# A nanobody against the helices of FliS

A glutamine on one helix of FliS, a flagellar secretion chaperone from Paenibacillaceae, sits where the nanobody's framework meets its CDR1 and CDR2 loops. All structures and effects on binding here are inferred by computation, not observed.

Target: MLQARPDKYLETAVQTATPSKLLIMLYDGAIRFCRQGIKCLEDKDYSGASRSLFKAQSIINEFRGSLDSQYEISQELHRIYEYFNYRLIQGNIKRDAIQVEEVLNHLIQLKEVWIEAAKSPAKETVSGTHG

Starting nanobody: QVQLVETGGGLVQAGGSLRLSCATSGFVSRIDLAGWYRQAPGKERELVASILSSGRTGYADSVKGRFTISRDNAKNTISLEMNSLKPDDTAVYYCNILDASSYLPSNWGQGTQVTVSS

This is the structural model for those sequences.
């Protein structure tokens, strides 16, 4: 079941607040699973790390599957989500929490963009205050 | 690995302004996603501002309306313009740049110290 559409959200975002709540909740889930994966790796709980990181990847794959190629932002998001999956796979295989932390940091960055877009649709998106 | 070099920090009085810049010491072909973080002594590093390749931005509530993140696509750099600085903005500032096409990880740099005196 498709819960949210990140590319459609960003292109039309500020008028569709309900999808933005679902998208932000999914981002929070991915962030939590990355944090859990990092803790598991630090504790050398490698089976727990794999389970947590697979859950993070599952959410990111949902984002990738929901991208609509007719939106220009979709190509950029597709590259970013491919990168996230690559890093999570490498972090799991190499037992390297630093690679997972990189994805975590960028998920937080993207989440903040989407929170901002949801707050003031007429003020933020229409005005083009930031380029 | 790609290394990040933050510049532009310094000592400034409350109400003053600073402009931080972030450059790489390695290969970066594009900036897909970038952000500025800060870390005060004894605190965790926190996100301050972020920018997506489309130009869309996000800001922490504590800096909204005072800070502006921007990027220079020709130089593959990002900047943080900080206005109306407060003592609470005192921290080491770090940038983070994602080039999704390179598949090279980036590490945190040394950061740049911003000190705001009353």
């Amino acid at each position: 079941m498709l819960q949210a559409r990140p590319d459609k959200y960003l292109e039309t975002a500020v008028q569709t607040a309900t999808p933005s709540k679902l998208l932000i909740m999914l981002y929070d889930g991915a962030i939590r699973f990355c944090r859990q994966g990092i803790k598991c790796l630090e504790d050398k709980d490698y089976s727990g790390a794999s389970r947590s990181l697979f859950k993070a990847q599952s959410i990111i794959n949902e984002f990738r599957g929901s991208l609509d190629s007719q939106y220009e932002i979709s190509q950029e998001l597709h590259r970013i989500y491919e990168y996230f999956n690559y890093r999570l796979i490498q972090g799991n295989i190499k037992r390297d929490a630093i690679q997972v932390e990189e994805v975590l940091n960028h998920l937080i960055q993207l989440k903040e963009v989407w929170i901002e877009a949801a707050k003031s649709p007429a003020k933020e998106t229409v005005s083009g205050t930031h380029g | 690995q790609v290394q990040l070099v933050e510049t532009g920090g310094g000592l400034v009085q409350a109400g003053g302004s600073l402009r931080l810049s972030c450059a790489t010491s390695g290969f970066v072909s594009r900036i897909d996603l970038a952000g500025w973080y800060r870390q005060a002594p004894g605190k965790e590093r926190e996100l301050v501002a972020s920018i997506l390749s489309s130009g869309r931005t996000g800001y922490a509530d504590s800096v909204k309306g005072r800070f502006t993140i921007s990027r220079d696509n020709a130089k593959n750099t990002i900047s943080l313009e900080m206005n109306s600085l407060k003592p609470d903005d005192t921290a080491v500032y770090y940038c983070n740049i994602l080039d999704a096409s390179s598949y090279l990880p980036s590490n945190w740099g040394q950061g740049t110290q911003v000190t705001v005196s009353s």

Numbering is sequential along each chain, with no antibody scheme. The glutamine is the target's Gln109, flanked by the nanobody's Tyr37, Leu47, Leu33 and Ser50. Swapped residues always belong to the nanobody, and each variant is made from, and compared with, the best design so far.

## The edges of the interface

What does threonine do in place of Ser106, a CDR3 residue that grazes the target's Glu102? Computed binding holds level, and the starting design stays. Threonine keeps both the hydroxyl and the faint contact, so its extra methyl probably matters little.

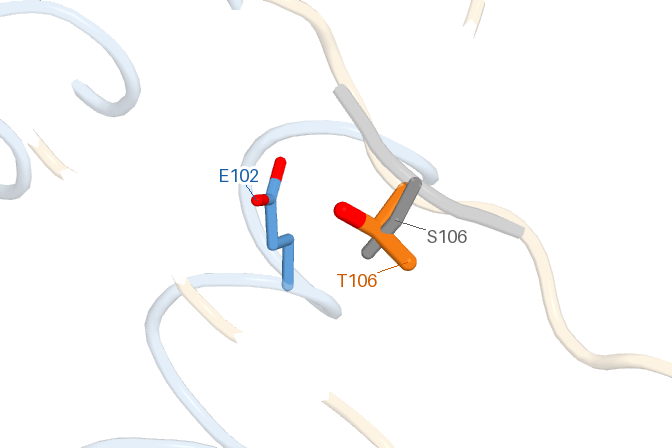
Threonine in place of Ser106 near the target's Glu102, with old side chains gray, new ones orange and target residues blue. These views use one predicted model apiece and draw its polar contacts as dashes; only those that persist from model to model count as bonds in the text.

How does threonine fare in place of Tyr59, which lies in CDR2 and brushes the target's Glu112? Computed binding goes up, making this the best design so far. Thr59 only skims the target's Glu112 and Glu116, so the contacts do not explain the gain.

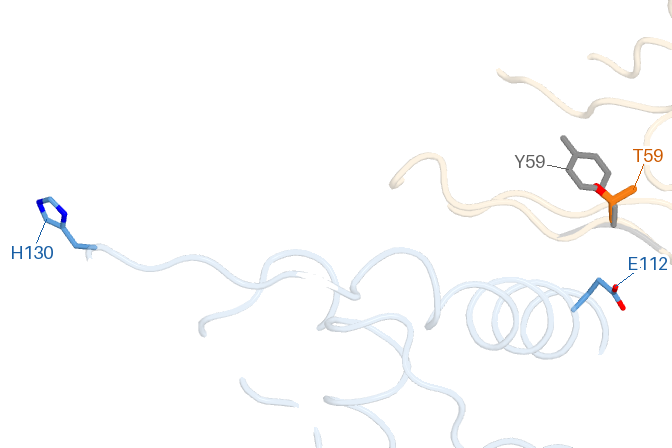
Threonine in place of Tyr59, with the target's Glu112 and His130.

What about leucine in place of CDR3's Tyr103, which rests against the target's Tyr83 and Tyr86 and makes a backbone hydrogen bond to Arg87? The swap is predicted to be harmless, but is not kept. Leucine retains the backbone bond and loses the ring contacts, suggesting that those are dispensable.

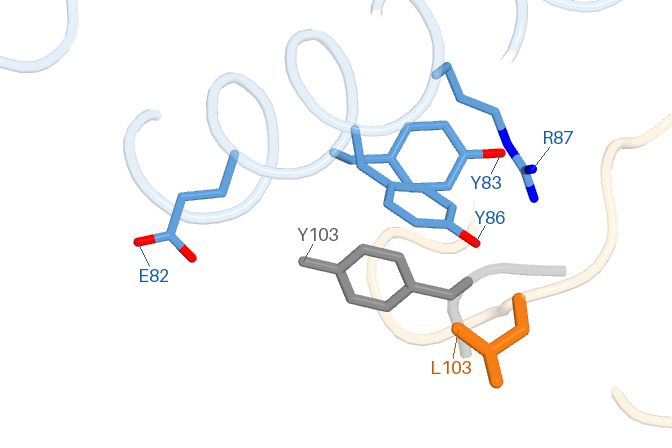
Leucine in place of Tyr103, with the target's Glu82, Tyr83, Tyr86 and Arg87.

## The CDR2 and CDR3 loops

What follows from arginine in place of Ser53, which hydrogen-bonds to the target's Glu76, together with tyrosine in place of Arg56, which grazes Ile73, Val113 and Ala117? This variant is more likely to bind, by the model, and both CDR2 swaps join Thr59 in the best design so far. Arg53 makes a backbone hydrogen bond to Glu76, Tyr56 settles against Ile73, and the nanobody's Ala100 reaches the target's Ile80. A ring plausibly suits that nonpolar patch, though this variant cannot divide the credit.

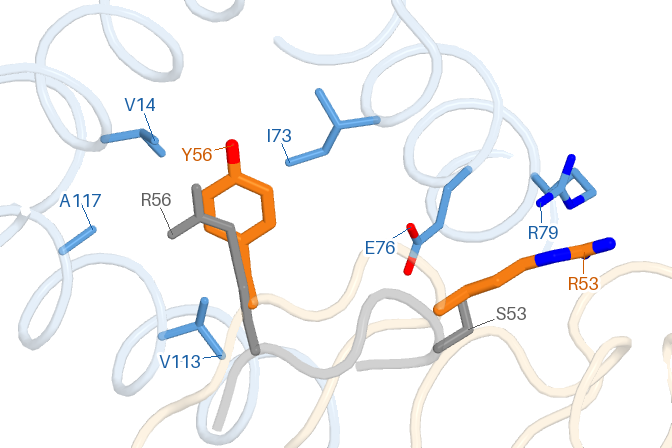
Arginine in place of Ser53 and tyrosine in place of Arg56, with the target's Ile73, Glu76, Arg79 and Val113.

In CDR3, Ala100 nestles against the target's Arg79, Ile80 and Tyr83, while Tyr103 now also hydrogen-bonds to Glu82. What happens with serine in place of Ala100 and arginine in place of Tyr103? Computed binding goes down sharply, and the pair is dropped. No reliable bound arrangement emerges. A hydroxyl in a largely nonpolar spot, or a positive charge near the target's Arg87, could be responsible.

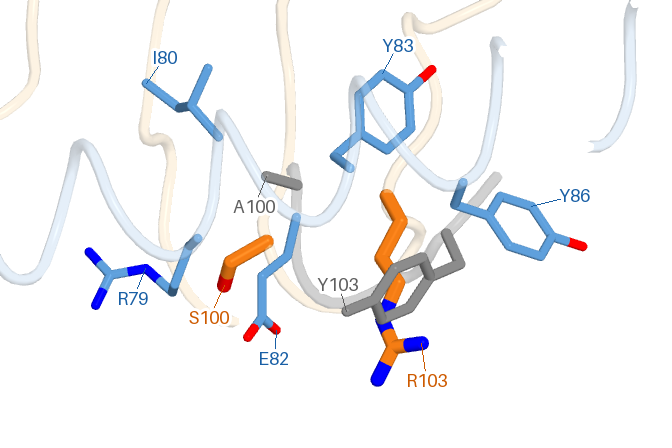
Serine in place of Ala100 and arginine in place of Tyr103, laid onto the earlier design's pose by the target's Arg79, Ile80, Tyr83 and Tyr86.

How does CDR2 take asparagine in place of Ser50, which lies against the target's Gln109, plus tryptophan in place of Leu52, which contacts Glu76 and Leu110? The pair is predicted to be very harmful and is discarded. Trp52 reaches the target's Leu10, Ile73, Leu77 and Leu110, but the nanobody shifts, and Asn50 and the framework's Leu47 both leave Gln109. Added bulk may be levering the surfaces out of register.

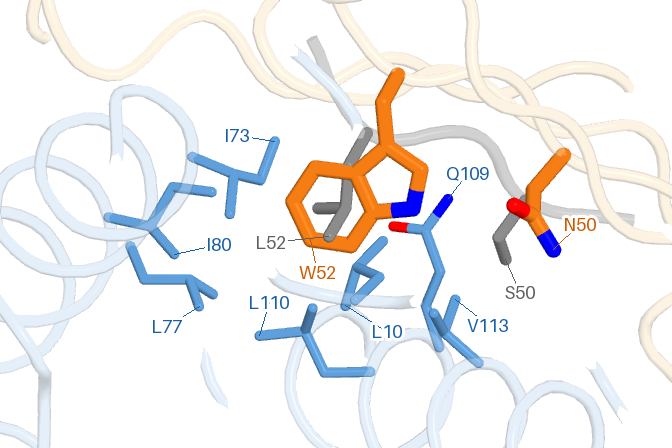
Asparagine in place of Ser50 and tryptophan in place of Leu52, with the target's Leu77, Gln109 and Leu110.

What of glycine in place of Leu104, whose CDR3 backbone hydrogen-bonds to the target's Tyr83 and Arg87? Computed binding hardly moves, and leucine stays. Glycine keeps the bond to Tyr83, so the leucine side chain seems to add little.

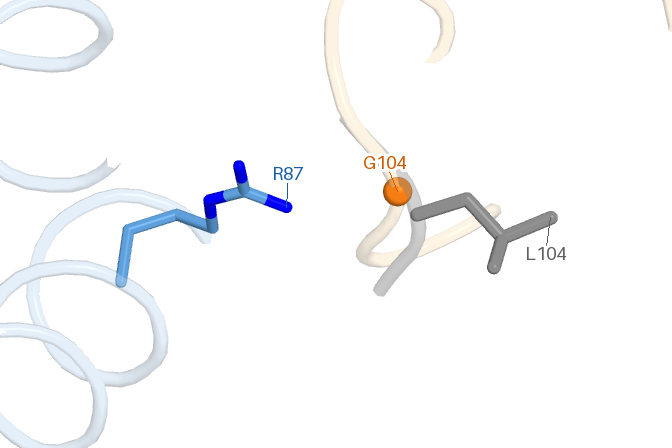
Glycine in place of Leu104, with the target's Arg87.

## Along CDR2

Ser54 hydrogen-bonds to the target's Glu76 through backbone and side chain; what does arginine do in its place? The model rates binding about the same, so serine remains. Arg54 lies along the target's Glu72, Ile73 and Glu76 and forms a salt bridge with Glu72. The nanobody's Asp32 meanwhile loses its bridge to the target's Arg79, perhaps cancelling any gain.

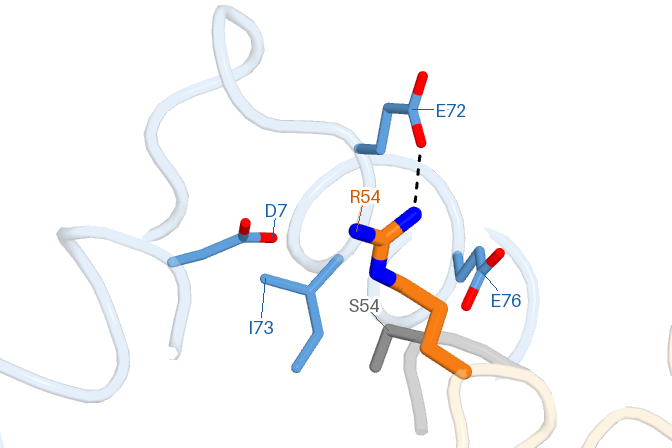
Arginine in place of Ser54, with the target's Glu72, Ile73 and Glu76.

What comes of arginine in place of Ser50, against the target's Gln109, with serine in place of Thr57, which skims Val113 and Glu116? The variant is far less likely to bind, by the model, and is set aside. Arg50 hydrogen-bonds to Gln109, yet the nanobody's Leu33 and Leu47 lose the target's Leu110 and Ile108, respectively. Crowding at position 50 is a plausible cause, though neither swap is tested alone.

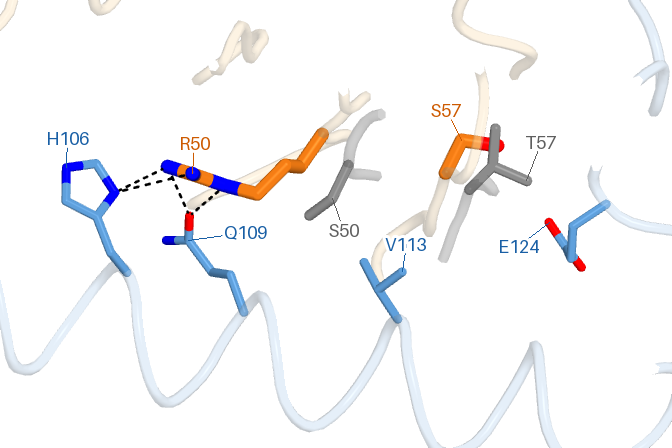
Arginine in place of Ser50 and serine in place of Thr57, with the target's His106, Gln109 and Val113.

And isoleucine in place of that same lightly touching Thr57? It is predicted to be harmless and is not adopted. Isoleucine stays just as loosely associated with the target's Val113 and Glu116, probably too distant for its greasier side chain to pay off.

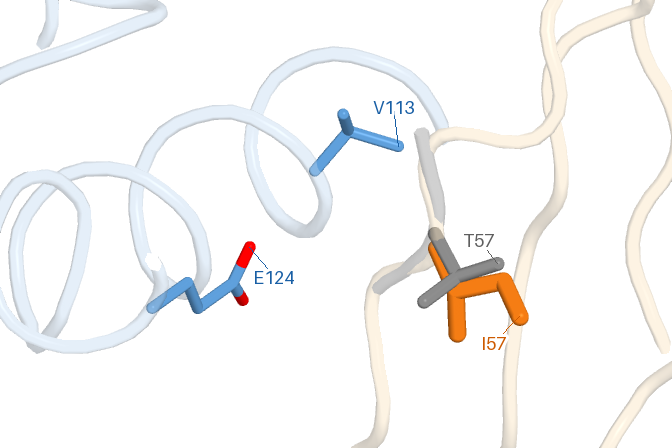
Isoleucine in place of Thr57, with the target's Val113 and Glu124.

What if serine returns in place of Arg53, whose backbone bonds to the target's Glu76? Computed binding goes down, so arginine stays. Ser53 hydrogen-bonds to Glu76, but the nanobody's Ser54 loses its side-chain bond there and Ala100 leaves the target's Ile80. Arginine therefore contributes in its own right, perhaps by steadying the loop or complementing nearby acidic residues.

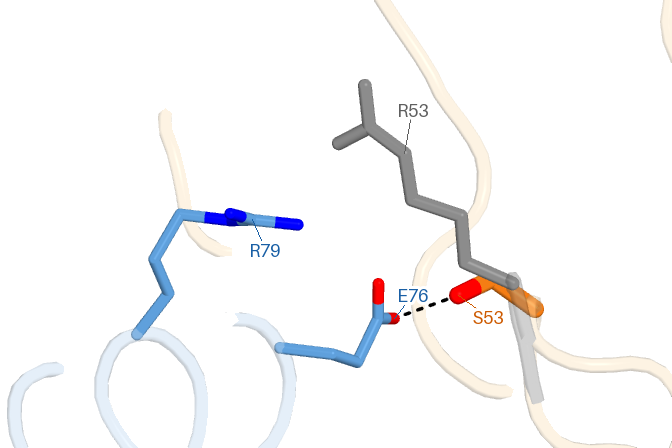
Serine in place of Arg53, with the target's Glu76 and Arg79.

## The base of CDR3 and the flank of CDR2

How does glutamine fare in place of Asn96, at the base of CDR3 and only lightly touching the target's His106 and Gln109? It is predicted to be very harmful and is rejected. The nanobody moves, leaving Gln96 near the target's Ser20 and Leu22 and breaking the salt bridge from its own Asp61 to the target's Lys119. Even one extra methylene may be too much here.

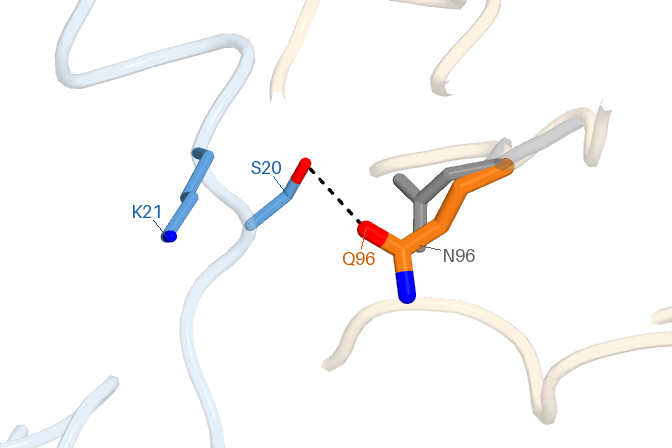
Glutamine in place of Asn96, with the old binder laid onto the new pose by the target's Ser20 and Lys21.

What about glycine in place of Ser54, bonded to the target's Glu76, alongside isoleucine in place of Gly58, which grazes Glu112, Val113 and Glu116? Computed binding falls steeply, and neither is kept. Gly54 loses the hydrogen bonds, while Ile58 presses against Val113 and Glu116. The nanobody's Leu47 and Leu52 lose the target's Ile108 and Leu110, respectively. Ile58 may act as a wedge, or Gly54 may loosen the loop.

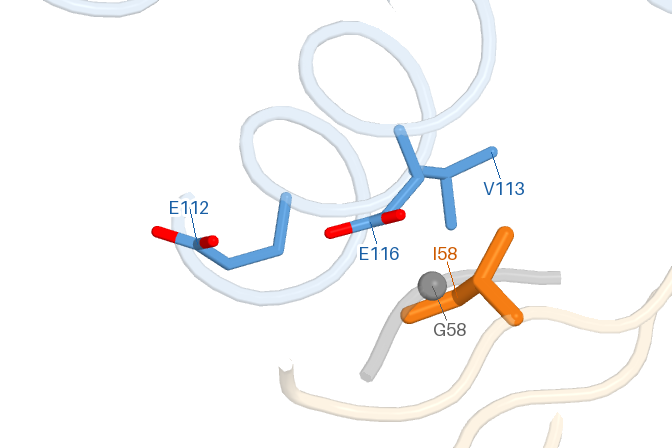
Isoleucine in place of Gly58, with the target's Glu112, Val113 and Glu116.

What happens with tryptophan in place of Tyr56, against the target's Ile73, and arginine in place of Thr59, just within reach of Glu112? The model finds binding about as likely as before, so the pair is not carried forward. Trp56 adds the target's Ala117, and Arg59 forms a salt bridge with Glu116. The nanobody's Lys64 loses its own bridge to Glu116, suggesting a simple exchange of partners.

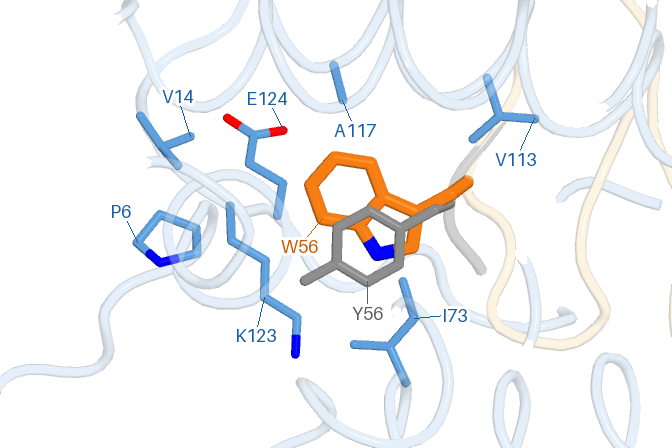
Tryptophan in place of Tyr56, with the target's Ile73, Val113 and Ala117.

## Around the target's Arg87, Glu76 and His106

What does proline do in place of Leu104, with its backbone bonds to the target's Tyr83 and Arg87? Computed binding is essentially unchanged, and leucine remains. Proline, lacking an amide hydrogen, keeps only the Arg87 bond. As with glycine, the position appears forgiving.

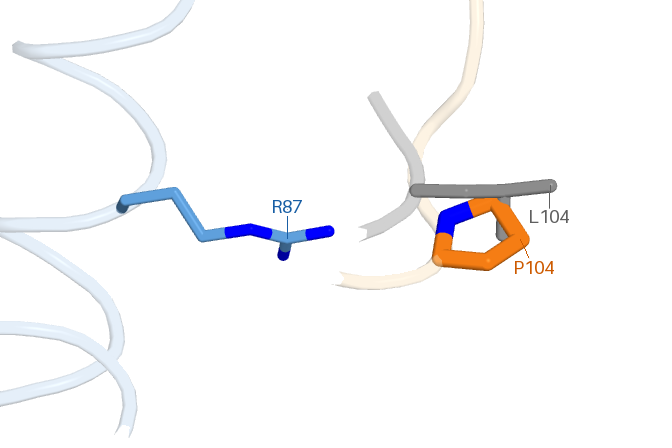
Proline in place of Leu104, with the target's Arg87.

What results from serine in place of Arg53, at the target's Glu76, combined with arginine in place of Tyr103, beside Tyr83 and Tyr86? The variant is much less likely to bind, by the model, and is dropped. The nanobody shifts, Ser53 has no stable partner, and Arg103 pairs with the target's Glu62. Ser53 alone costs less, which implicates Arg103, at least in this combination.

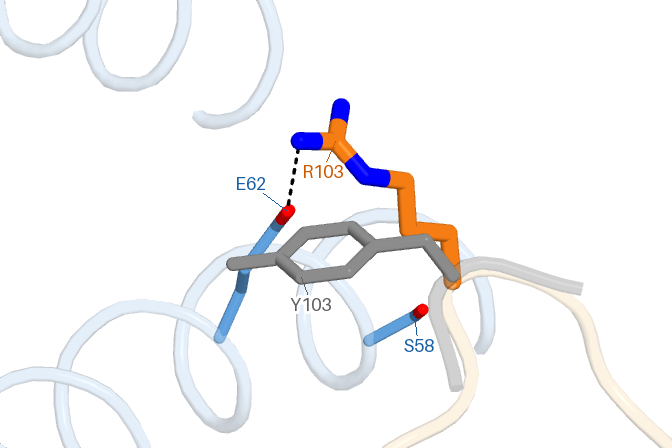
Arginine in place of Tyr103, with the old binder laid onto the new pose by the target's Ser58 and Glu62.

How about threonine in place of Ser54, the hydrogen-bonding partner of the target's Glu76? The swap is predicted to be harmless, and serine is retained. Thr54 leans against the target's Glu72 and Glu76 without those bonds, so, as with arginine, close contact seems an adequate substitute.

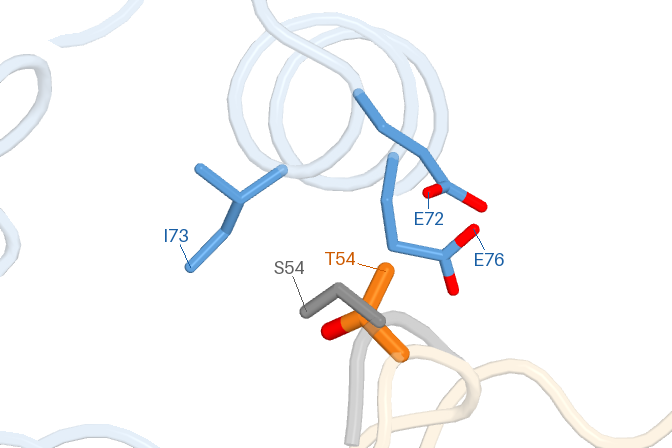
Threonine in place of Ser54, with the target's Glu72, Ile73 and Glu76.

What does phenylalanine do in place of Asn96, just short of the target's His106 and Gln109? Computed binding goes down a long way, so asparagine stays. The ring meets both residues, but the nanobody's Leu33 loses the target's Leu110 and its Asp61 loses the target's Lys119. Together with the glutamine result, this suggests a tight space.

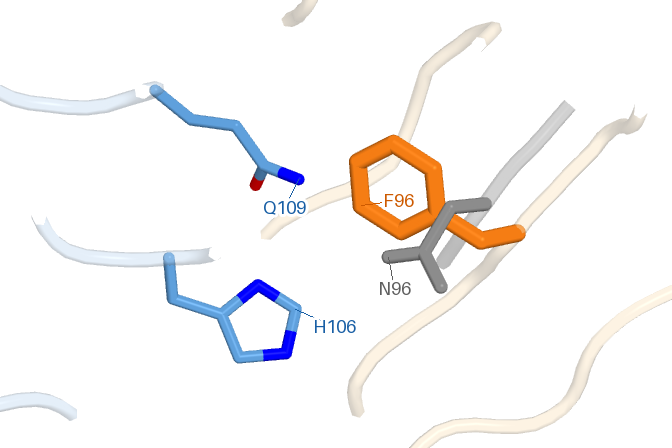
Phenylalanine in place of Asn96, with the target's His106 and Gln109.

## The whole interface

The best design overall has arginine in place of Ser53, tyrosine in place of Arg56 and threonine in place of Tyr59. The model finds it far more likely to bind than the start, with a confidently predicted interface.

Final nanobody: QVQLVETGGGLVQAGGSLRLSCATSGFVSRIDLAGWYRQAPGKERELVASILRSGYTGTADSVKGRFTISRDNAKNTISLEMNSLKPDDTAVYYCNILDASSYLPSNWGQGTQVTVSS

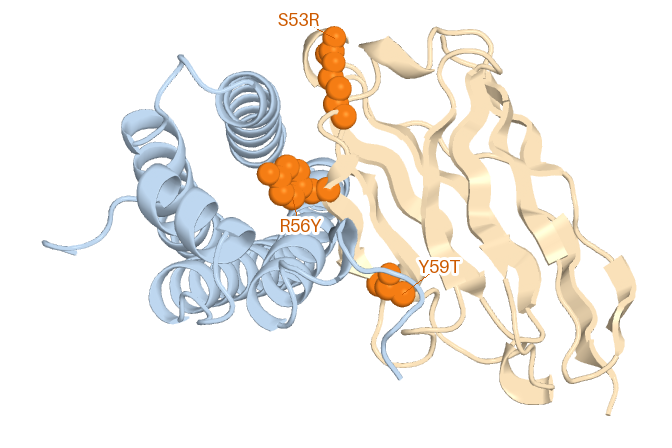
The final complex, with the target pale blue, the nanobody pale orange and side chains that differ from the start as orange spheres.

The predictions favor a snug fit around the target's Gln109, with the nanobody's Tyr37 hydrogen-bonding to it and Leu33, Leu47 and Leu52 covering the neighboring His106, Ile108 and Leu110 of the target. In CDR2 they favor Arg53 beside the target's Glu76, Thr59 over tyrosine and, less certainly, an aromatic ring at 56 against the target's Ile73. CDR3 covers the target's Tyr83 with the nonpolar Leu98 and Ala100, and holds its Arg87 through the backbone.

Nanobody positions 54, 57, 104 and 106 tolerate the single swaps tried, and variants with new salt bridges bring no predicted gain. The predictions argue against side chains larger than asparagine at 96. On evidence from paired swaps only, they also disfavor bulk at 50, 52 and 58, and arginine at 103.